# Fitting a minibinder to an arginine-rich helical surface

A lone tyrosine sits among arginines and a few hydrophobic side chains on a helical face of the target, a transmembrane protein from Alphaproteobacteria. This tutorial compares variants of a 68-residue minibinder against that face. Every structure and binding outcome here is a prediction, with no affinity measurement behind it.

Target sequence: MSLAPRRWAAELLHVWFHKLDPGAWWGGSDALDTELERRFRPELEALFVMPPESFASDPSTALAAVLLFDQVPRNIHRGTPAAFAYDSLARDIARIALGRGFDARLARQQVQFLAMPLMHSEDIADQRRSLAAFRHINGGANLAFARSHYRMIARFGRFPHRNTLLGRTSTPAEKRAVEAGFAW

Starting binder: SDMTFSEALAIVHIVLEISDEDAERIQEAHDNGESPAEVFDELKKQSTEEFTEQMEKDLKQAREVFSQ

In silico complex, binder last:
């Protein structure tokens, strides 16, 4: 066990919020995917077995852990089921962190990432929490995404655009929704 | 199992597609000891949005929160 267990967290927060332009958060980039894999794949693979409470000691550690388990896999495992493999851990950390009021101690742009695992959840209760969090931070486009995610779960109980990757058979209504552009 | 006031307000704001001003009317009624549920009823009656069964359940639960 390292005597400096949060060095990865400080590095990830620095990369995400100080090295990256905000536009890079939402766009795919091979260069970013490669950089995140090189720097954080070892931590992702080492830490995913830890209980969610171990990451919720303070707002910065919780935020870094959410980025590690919610965002980094989406970059380094893009287009595969592994992109979603850590979502349950990220959601649990997010639920604990929001329950402890950590969002009040973070900047608005940080809160959107802290809450992002809830928006990614196929659980309607998490979608309701997501709506509250994204409404509060006045996110504009992020609020529109939170609304769209809530509506998909309220309508289908799952995200239809994940069906192919997850080996789930889509209904005709789900196929129409994906064709209409509800694929994020 | 218990929806918070913040969650209820967020659901109503987004599902009914009401303005920021109208959502604030619900909050202000709550803060002033008035009836958020009455404001909600007015706004829902005016809505032309179509709701799924789950959305109707969430709106009903939100109304119960607004009545507390």
């Amino acid at each position: 066990m390292s005597l400096a267990p949060r060095r990865w967290a400080a590095e990830l927060l620095h990369v995400w919020f100080h090295k990256l332009d905000p536009g890079a958060w939402w766009g795919g980039s091979d260069a970013l995917d490669t950089e995140l894999e090189r720097r954080f794949r070892p931590e992702l693979e080492a830490l995913f077995v830890m209980p969610p409470e171990s990451f919720a000691s303070d707002p910065s550690t919780a935020l870094a852990a959410v980025l590690l388990f919610d965002q980094v896999p989406r970059n380094i495992h893009r287009g595969t089921p592994a992109a979603f493999a850590y979502d349950s851990l990220a959601r649990d950390i997010a639920r604990i962190a929001l329950g402890r009021g950590f969002d009040a101690r973070l900047a608005r742009q940080q809160v959107q990432f802290l809450a992002m695992p809830l928006m990614h959840s196929e659980d309607i209760a998490d979608q309701r929490r997501s709506l509250a969090a994204f409404r509060h931070i006045n996110g504009g486009a992020n609020l529109a995404f939170a609304r769209s995610h809530y509506r998909m779960i309220a309508r289908f109980g799952r995200f239809p655009h994940r069906n192919t990757l997850l080996g789930r058979t889509s209904t005709p209504a789900e196929k129409r929704a994906v064709e209409a552009g509800f694929a994020w | 199992s218990d929806m918070t006031f913040s969650e209820a307000l967020a659901i109503v704001h987004i599902v009914l597609e009401i303005s920021d001003e109208d959502a604030e009317r619900i909050q202000e009624a709550h803060d002033n000891g008035e009836s958020p549920a009455e404001v909600f009823d007015e706004l829902k009656k005016q809505s032309t949005e179509e709701f799924t069964e789950q959305m109707e359940k969430d709106l009903k639960q939100a109304r119960e929160v607004f009545s507390q």

Binder helix 1 lies across target residues R128, L131, R135, R147 and the tyrosine, Y150, while helix 4 meets I124, Y150 and A154. Throughout, residues numbered above 100 belong to the target and the others to the binder. Each mutant is made from, and compared with, the best design so far, called the template.

## Helix 1 beside R128 and R129

Problem: Binder E7 rests against target R129. What does the shorter acid of E7D do?

Solution: The mutant ranks about the same, and the template stays. D7 leaves R129 and only grazes A132. Elsewhere, E17 loses its salt bridge to R151 while E49 gains one to R147, so the changes may offset each other.

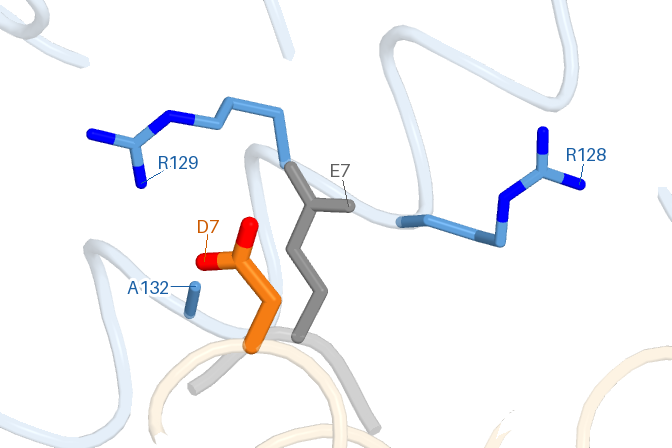
E7D near target R128, R129 and A132, with the old side chain gray, the new one orange and target residues blue. Throughout, dashed lines are the polar contacts of just the one model drawn; the text goes by what most predictions agree on, which may be fewer bonds.

Problem: How does I11V, which removes one carbon from a branched side chain, fare?

Solution: It is predicted to boost binding greatly and becomes the template. Valine leans on R128 just as isoleucine does, so the contacts do not explain the gain.

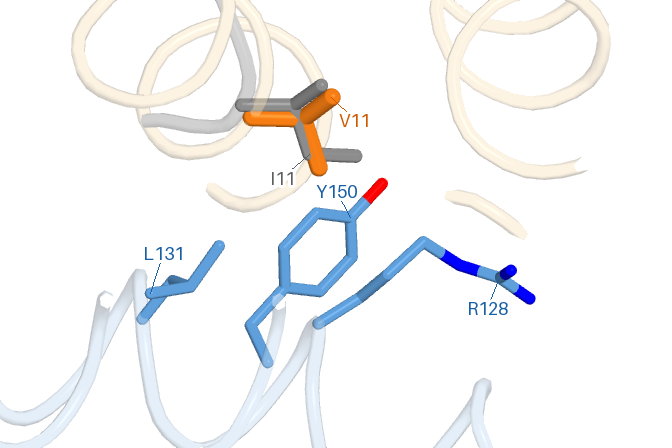
I11V with target R128, L131 and Y150.

Problem: What happens when V11W puts a large aromatic ring at the same position?

Solution: This mutant ranks better and is carried forward. W11 trades R128 for contact with L131 and Y150, including a hydrogen bond to the tyrosine, and the backbone of I14 gains a hydrogen bond to R147. These additions plausibly outweigh M55 losing touch with R151 and A154.

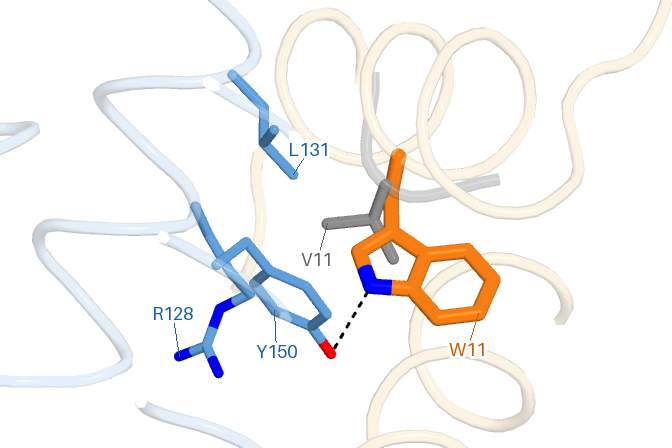
V11W with target R128, L131 and Y150.

## Along the face of helix 1

Problem: Can a smaller, polar residue serve at position 14, as in I14T?

Solution: The replacement ranks far worse. In the template, I14 nestles among L131, R135, L143 and R147, whereas the mutant cannot be placed reliably on the target. This template may depend on the hydrophobic bulk of isoleucine there.

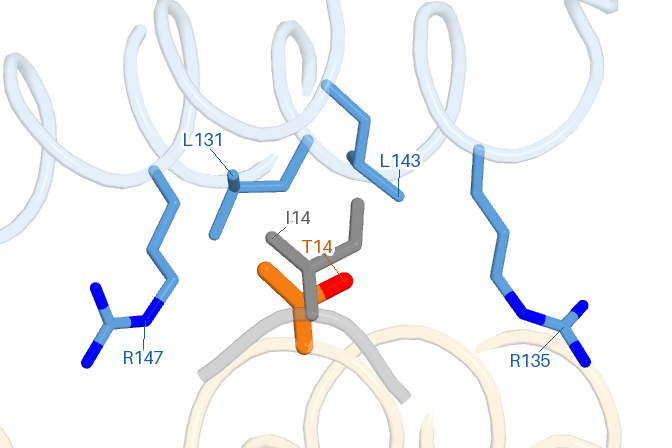
I14T with target L131, R135, L143 and R147.

Problem: What follows from trimming side chains on helices 1 and 2 with E7A+Q27G?

Solution: Predicted binding diminishes sharply. E7 normally touches R129, Q27 has no lasting target contact, and the mutant has no dependable bound arrangement. Alanine removes a charge and glycine can loosen a helix, but neither replacement can be blamed separately.

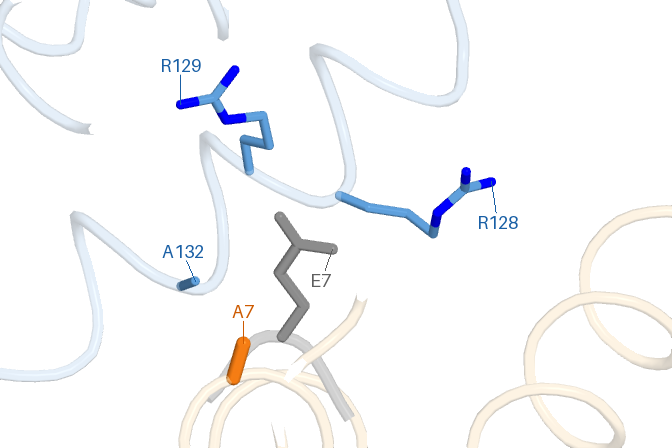
E7A with target R128, R129 and A132.

Problem: How does the binder respond to V15A?

Solution: It ranks far worse. V15 presses against Y150 and bonds to R147 through its backbone; A15 offers only a backbone hydrogen bond to R151. E7, L9 and A10 also lose contacts, suggesting that valine helps seat the whole helix.

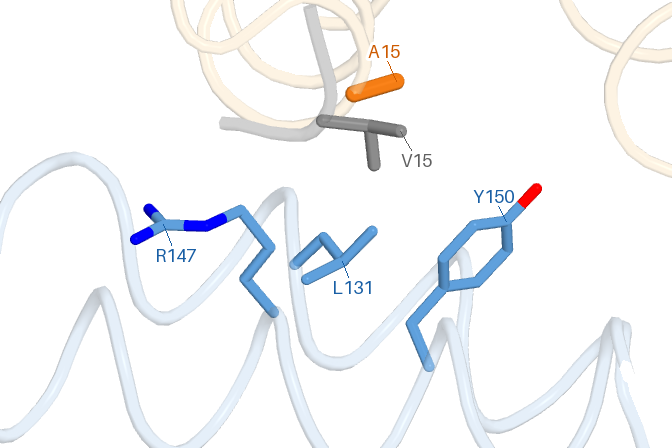
V15A with target L131, R147 and Y150.

Problem: H13I+E17G replaces two polar side chains. Where does this mutant rank?

Solution: It ranks far worse than the template. H13 hydrogen-bonds to R135 and E17 forms a salt bridge with R147; with both replaced, no trustworthy complex emerges. Losing partners for these arginines is a likely cause, though each replacement's share is unknown.

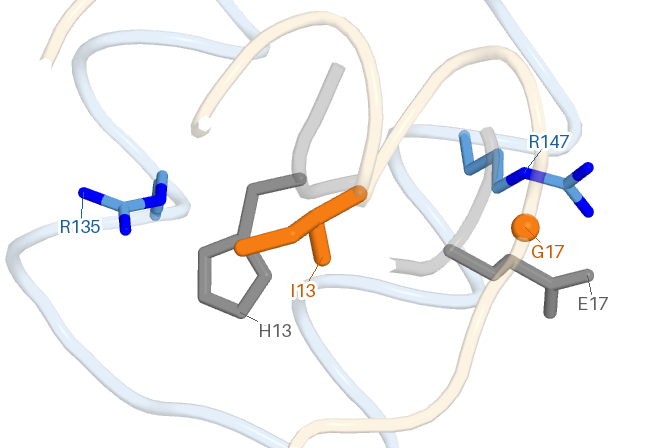
H13I+E17G with target R135 and R147.

## Helix 4, the loops and the periphery

Problem: Q54M exchanges an amide on helix 4 for a nonpolar chain of similar length. What is the effect?

Solution: It is predicted to diminish binding. Both side chains lie against I124 and A154, so the contacts leave the preference for glutamine unexplained.

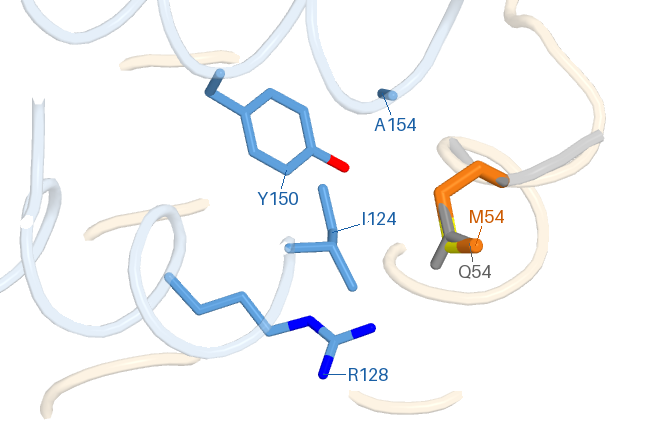
Q54M with target I124, R128, Y150 and A154.

Problem: What does E17W do by turning a loop acid into an aromatic residue?

Solution: The ranking is essentially unchanged, and E17 stays. Tryptophan gives up the salt bridge with R147 but spreads over L143, A144 and R147. That broader contact may compensate for the missing charge and for contacts lost at E7 and W11.

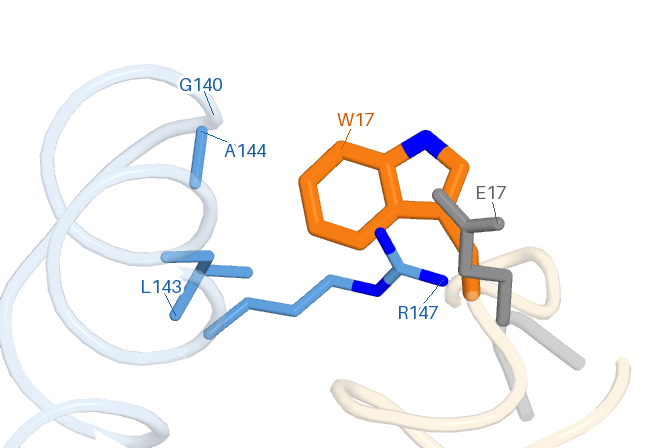
E17W with target G140, L143, A144 and R147.

Problem: E49Y makes a similar exchange in another loop. How does it compare?

Solution: Modelled binding diminishes greatly. E49 forms salt bridges with R147 and R151, which neutral tyrosine cannot do, and the mutant's position on the target becomes uncertain. The negative charge appears to matter in this template.

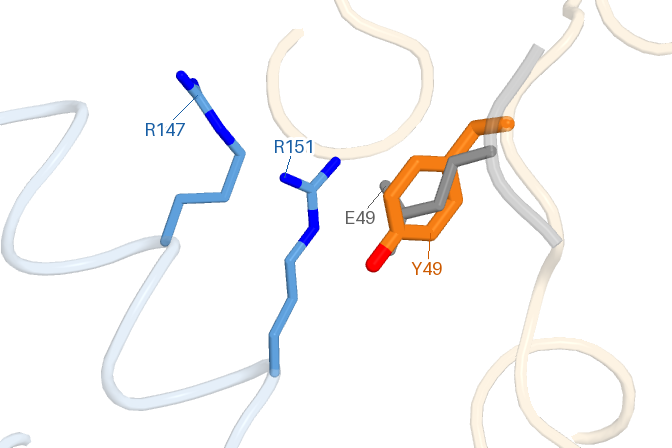
E49Y with target R147 and R151.

Problem: How does a rigid ring on helix 4, Q54F, affect the ranking?

Solution: The mutant ranks far worse. F54 keeps glutamine's contact with A154 but loses I124. Since methionine also falls short, the position may prefer a polar side chain, with the ring's shape adding a further penalty.

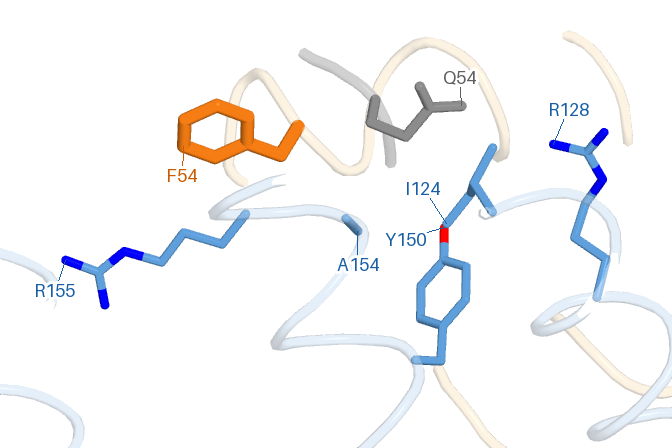
Q54F with target I124, R128, Y150, A154 and R155.

Problem: What comes of placing the same ring on helix 2 with Q27F?

Solution: It is predicted to diminish binding steeply. Neither residue touches the target consistently, and the loss of E7's contact with R129 hardly explains so large a drop. An effect on the binder's own fold is possible, which would also fit E7A+Q27G.

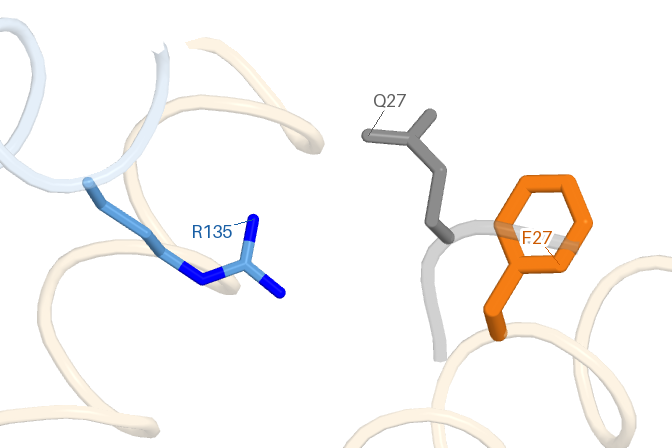
Q27F with target R135.

## Helix 1 between Y150 and the arginines

Problem: W11Y swaps one hydrogen-bonding aromatic residue for another. What results?

Solution: The replacement ranks far worse. Y11 preserves the contact and hydrogen bond with Y150 but loses L131, while A10 also parts from L131 and E7 from R129. Bonding to Y150 is apparently not enough to seat the helix well.

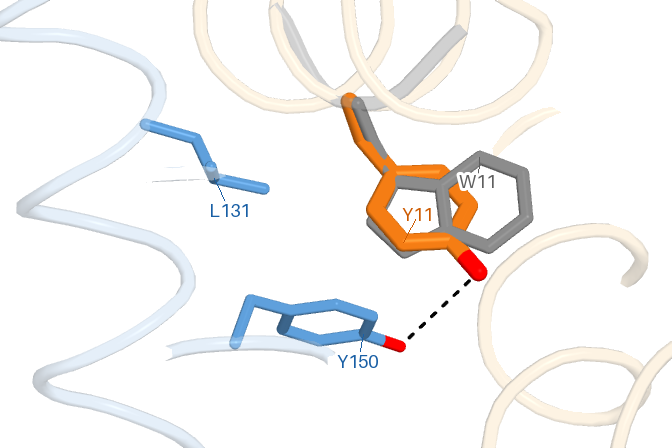
W11Y with target L131 and Y150.

Problem: How does W11V+I14T, which shrinks two side chains a helical turn apart, fare?

Solution: The pair is predicted to boost binding and becomes the template. V11 returns to R128. T14 touches L131 and R147, hydrogen-bonds to R147, and bonds through its backbone to R151. H13 also gains a hydrogen bond to R147, although V15 and E17 release that arginine.

Valine at position 11 ranks below tryptophan when I14 is present, and I14T ranks far worse beside W11, so these positions appear coupled. Perhaps the smaller valine lets the helix settle where threonine can make its polar contacts.

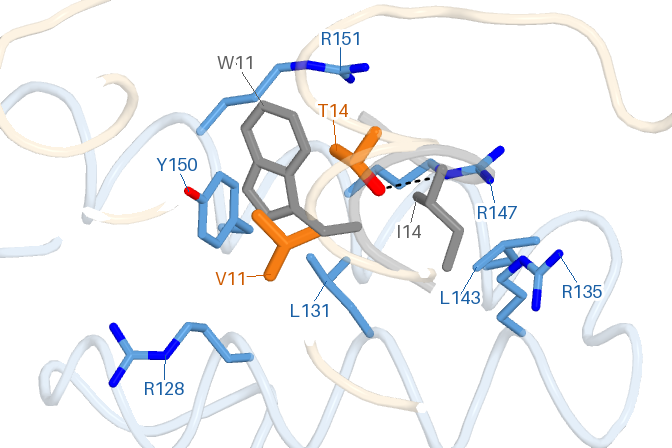
W11V+I14T with target R128, L131, R135, L143, R147, Y150 and R151.

Problem: On this template, what does the longer side chain of V15M do?

Solution: It ranks far worse. M15 still meets Y150, but M55 loses that tyrosine, and the hydrogen bonds from H13 to R147 and from the T14 backbone to R151 disappear. Together with V15A, this suggests a space closely matched to valine.

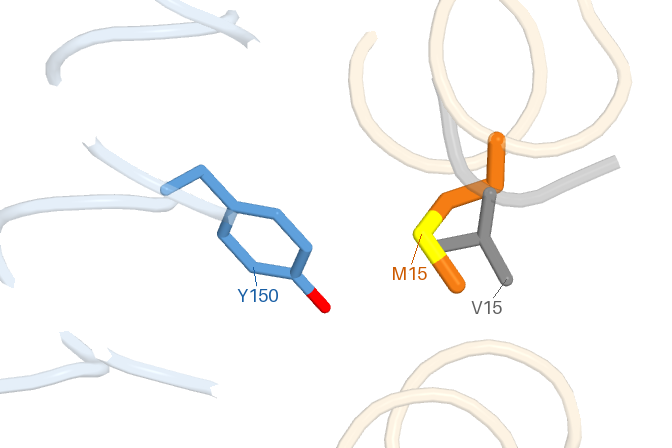
V15M with target Y150.

Problem: What happens when H13D adds a negative charge to helix 1?

Solution: Predicted binding holds about level, and the template keeps H13. Aspartate converts histidine's hydrogen bonds with R135 and R147 into salt bridges. The cost of stripping water from a charged group may cancel the added attraction.

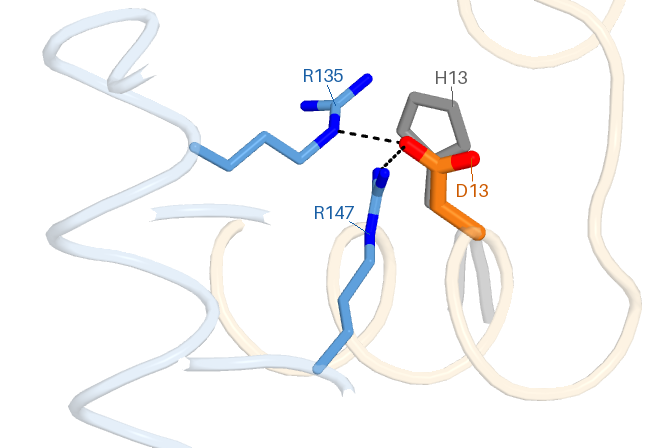
H13D with target R135 and R147.

Problem: Where does E7W, a bulky replacement near the start of helix 1, rank?

Solution: It ranks far worse. W7 retains R129 and adds A132, but M3 loses R128 and M55 loses Y150. The ring may shift the binder, or the missing acid may matter, which would fit both E7D and E7A+Q27G.

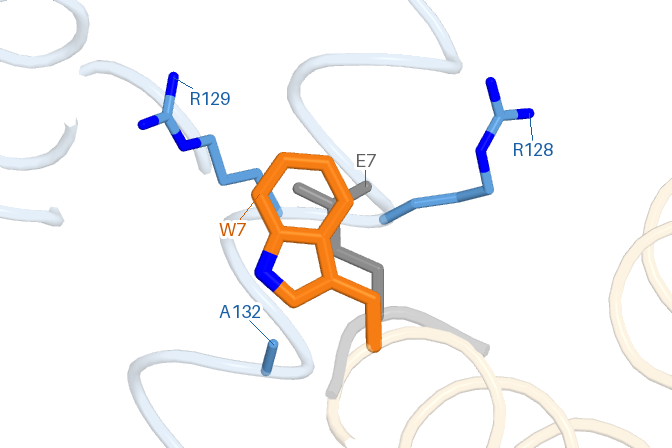
E7W with target R128, R129 and A132.

## The whole interface

The best design overall is the W11V+I14T mutant. It differs from the start by I11V+I14T, ranks far better than the start, and has a confidently predicted interface.

Final binder: SDMTFSEALAVVHTVLEISDEDAERIQEAHDNGESPAEVFDELKKQSTEEFTEQMEKDLKQAREVFSQ

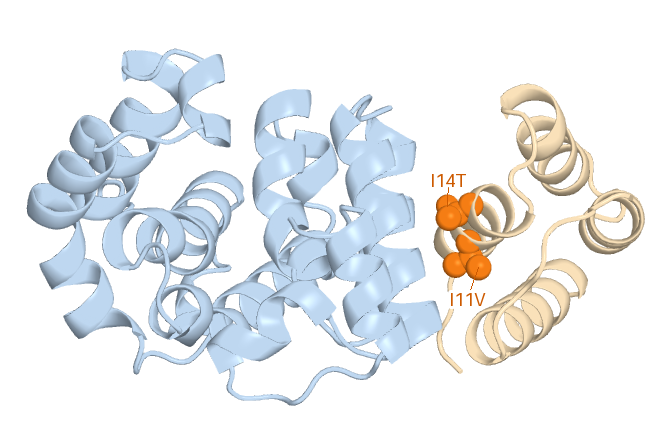
The final complex, with the target pale blue, the binder pale orange and side chains that differ from the start as orange spheres.

The predictions favor compact side chains along helix 1: A10 against L131 and A132, V11 against R128, and V15 against Y150. Position 14 is best chosen together with position 11, with hydrogen-bonding threonine beside valine and hydrophobic isoleucine beside tryptophan. On helix 4, glutamine is preferred at 54, against I124 and A154. M55 covers Y150, and D58 links R128 and Y150, though neither binder residue is varied here.

Around this core, the predictions generally favor polar partners for the arginines: an acid at 7, histidine or aspartate at 13, and glutamate at 49, at least alongside W11. In that same setting, position 17 accepts either glutamate or tryptophan. They disfavor shrinking or lengthening V15, tyrosine at 11 or 49, tryptophan at 7, hydrophobic replacements at 54, and phenylalanine at 27, even though that position makes no regular contact with the target.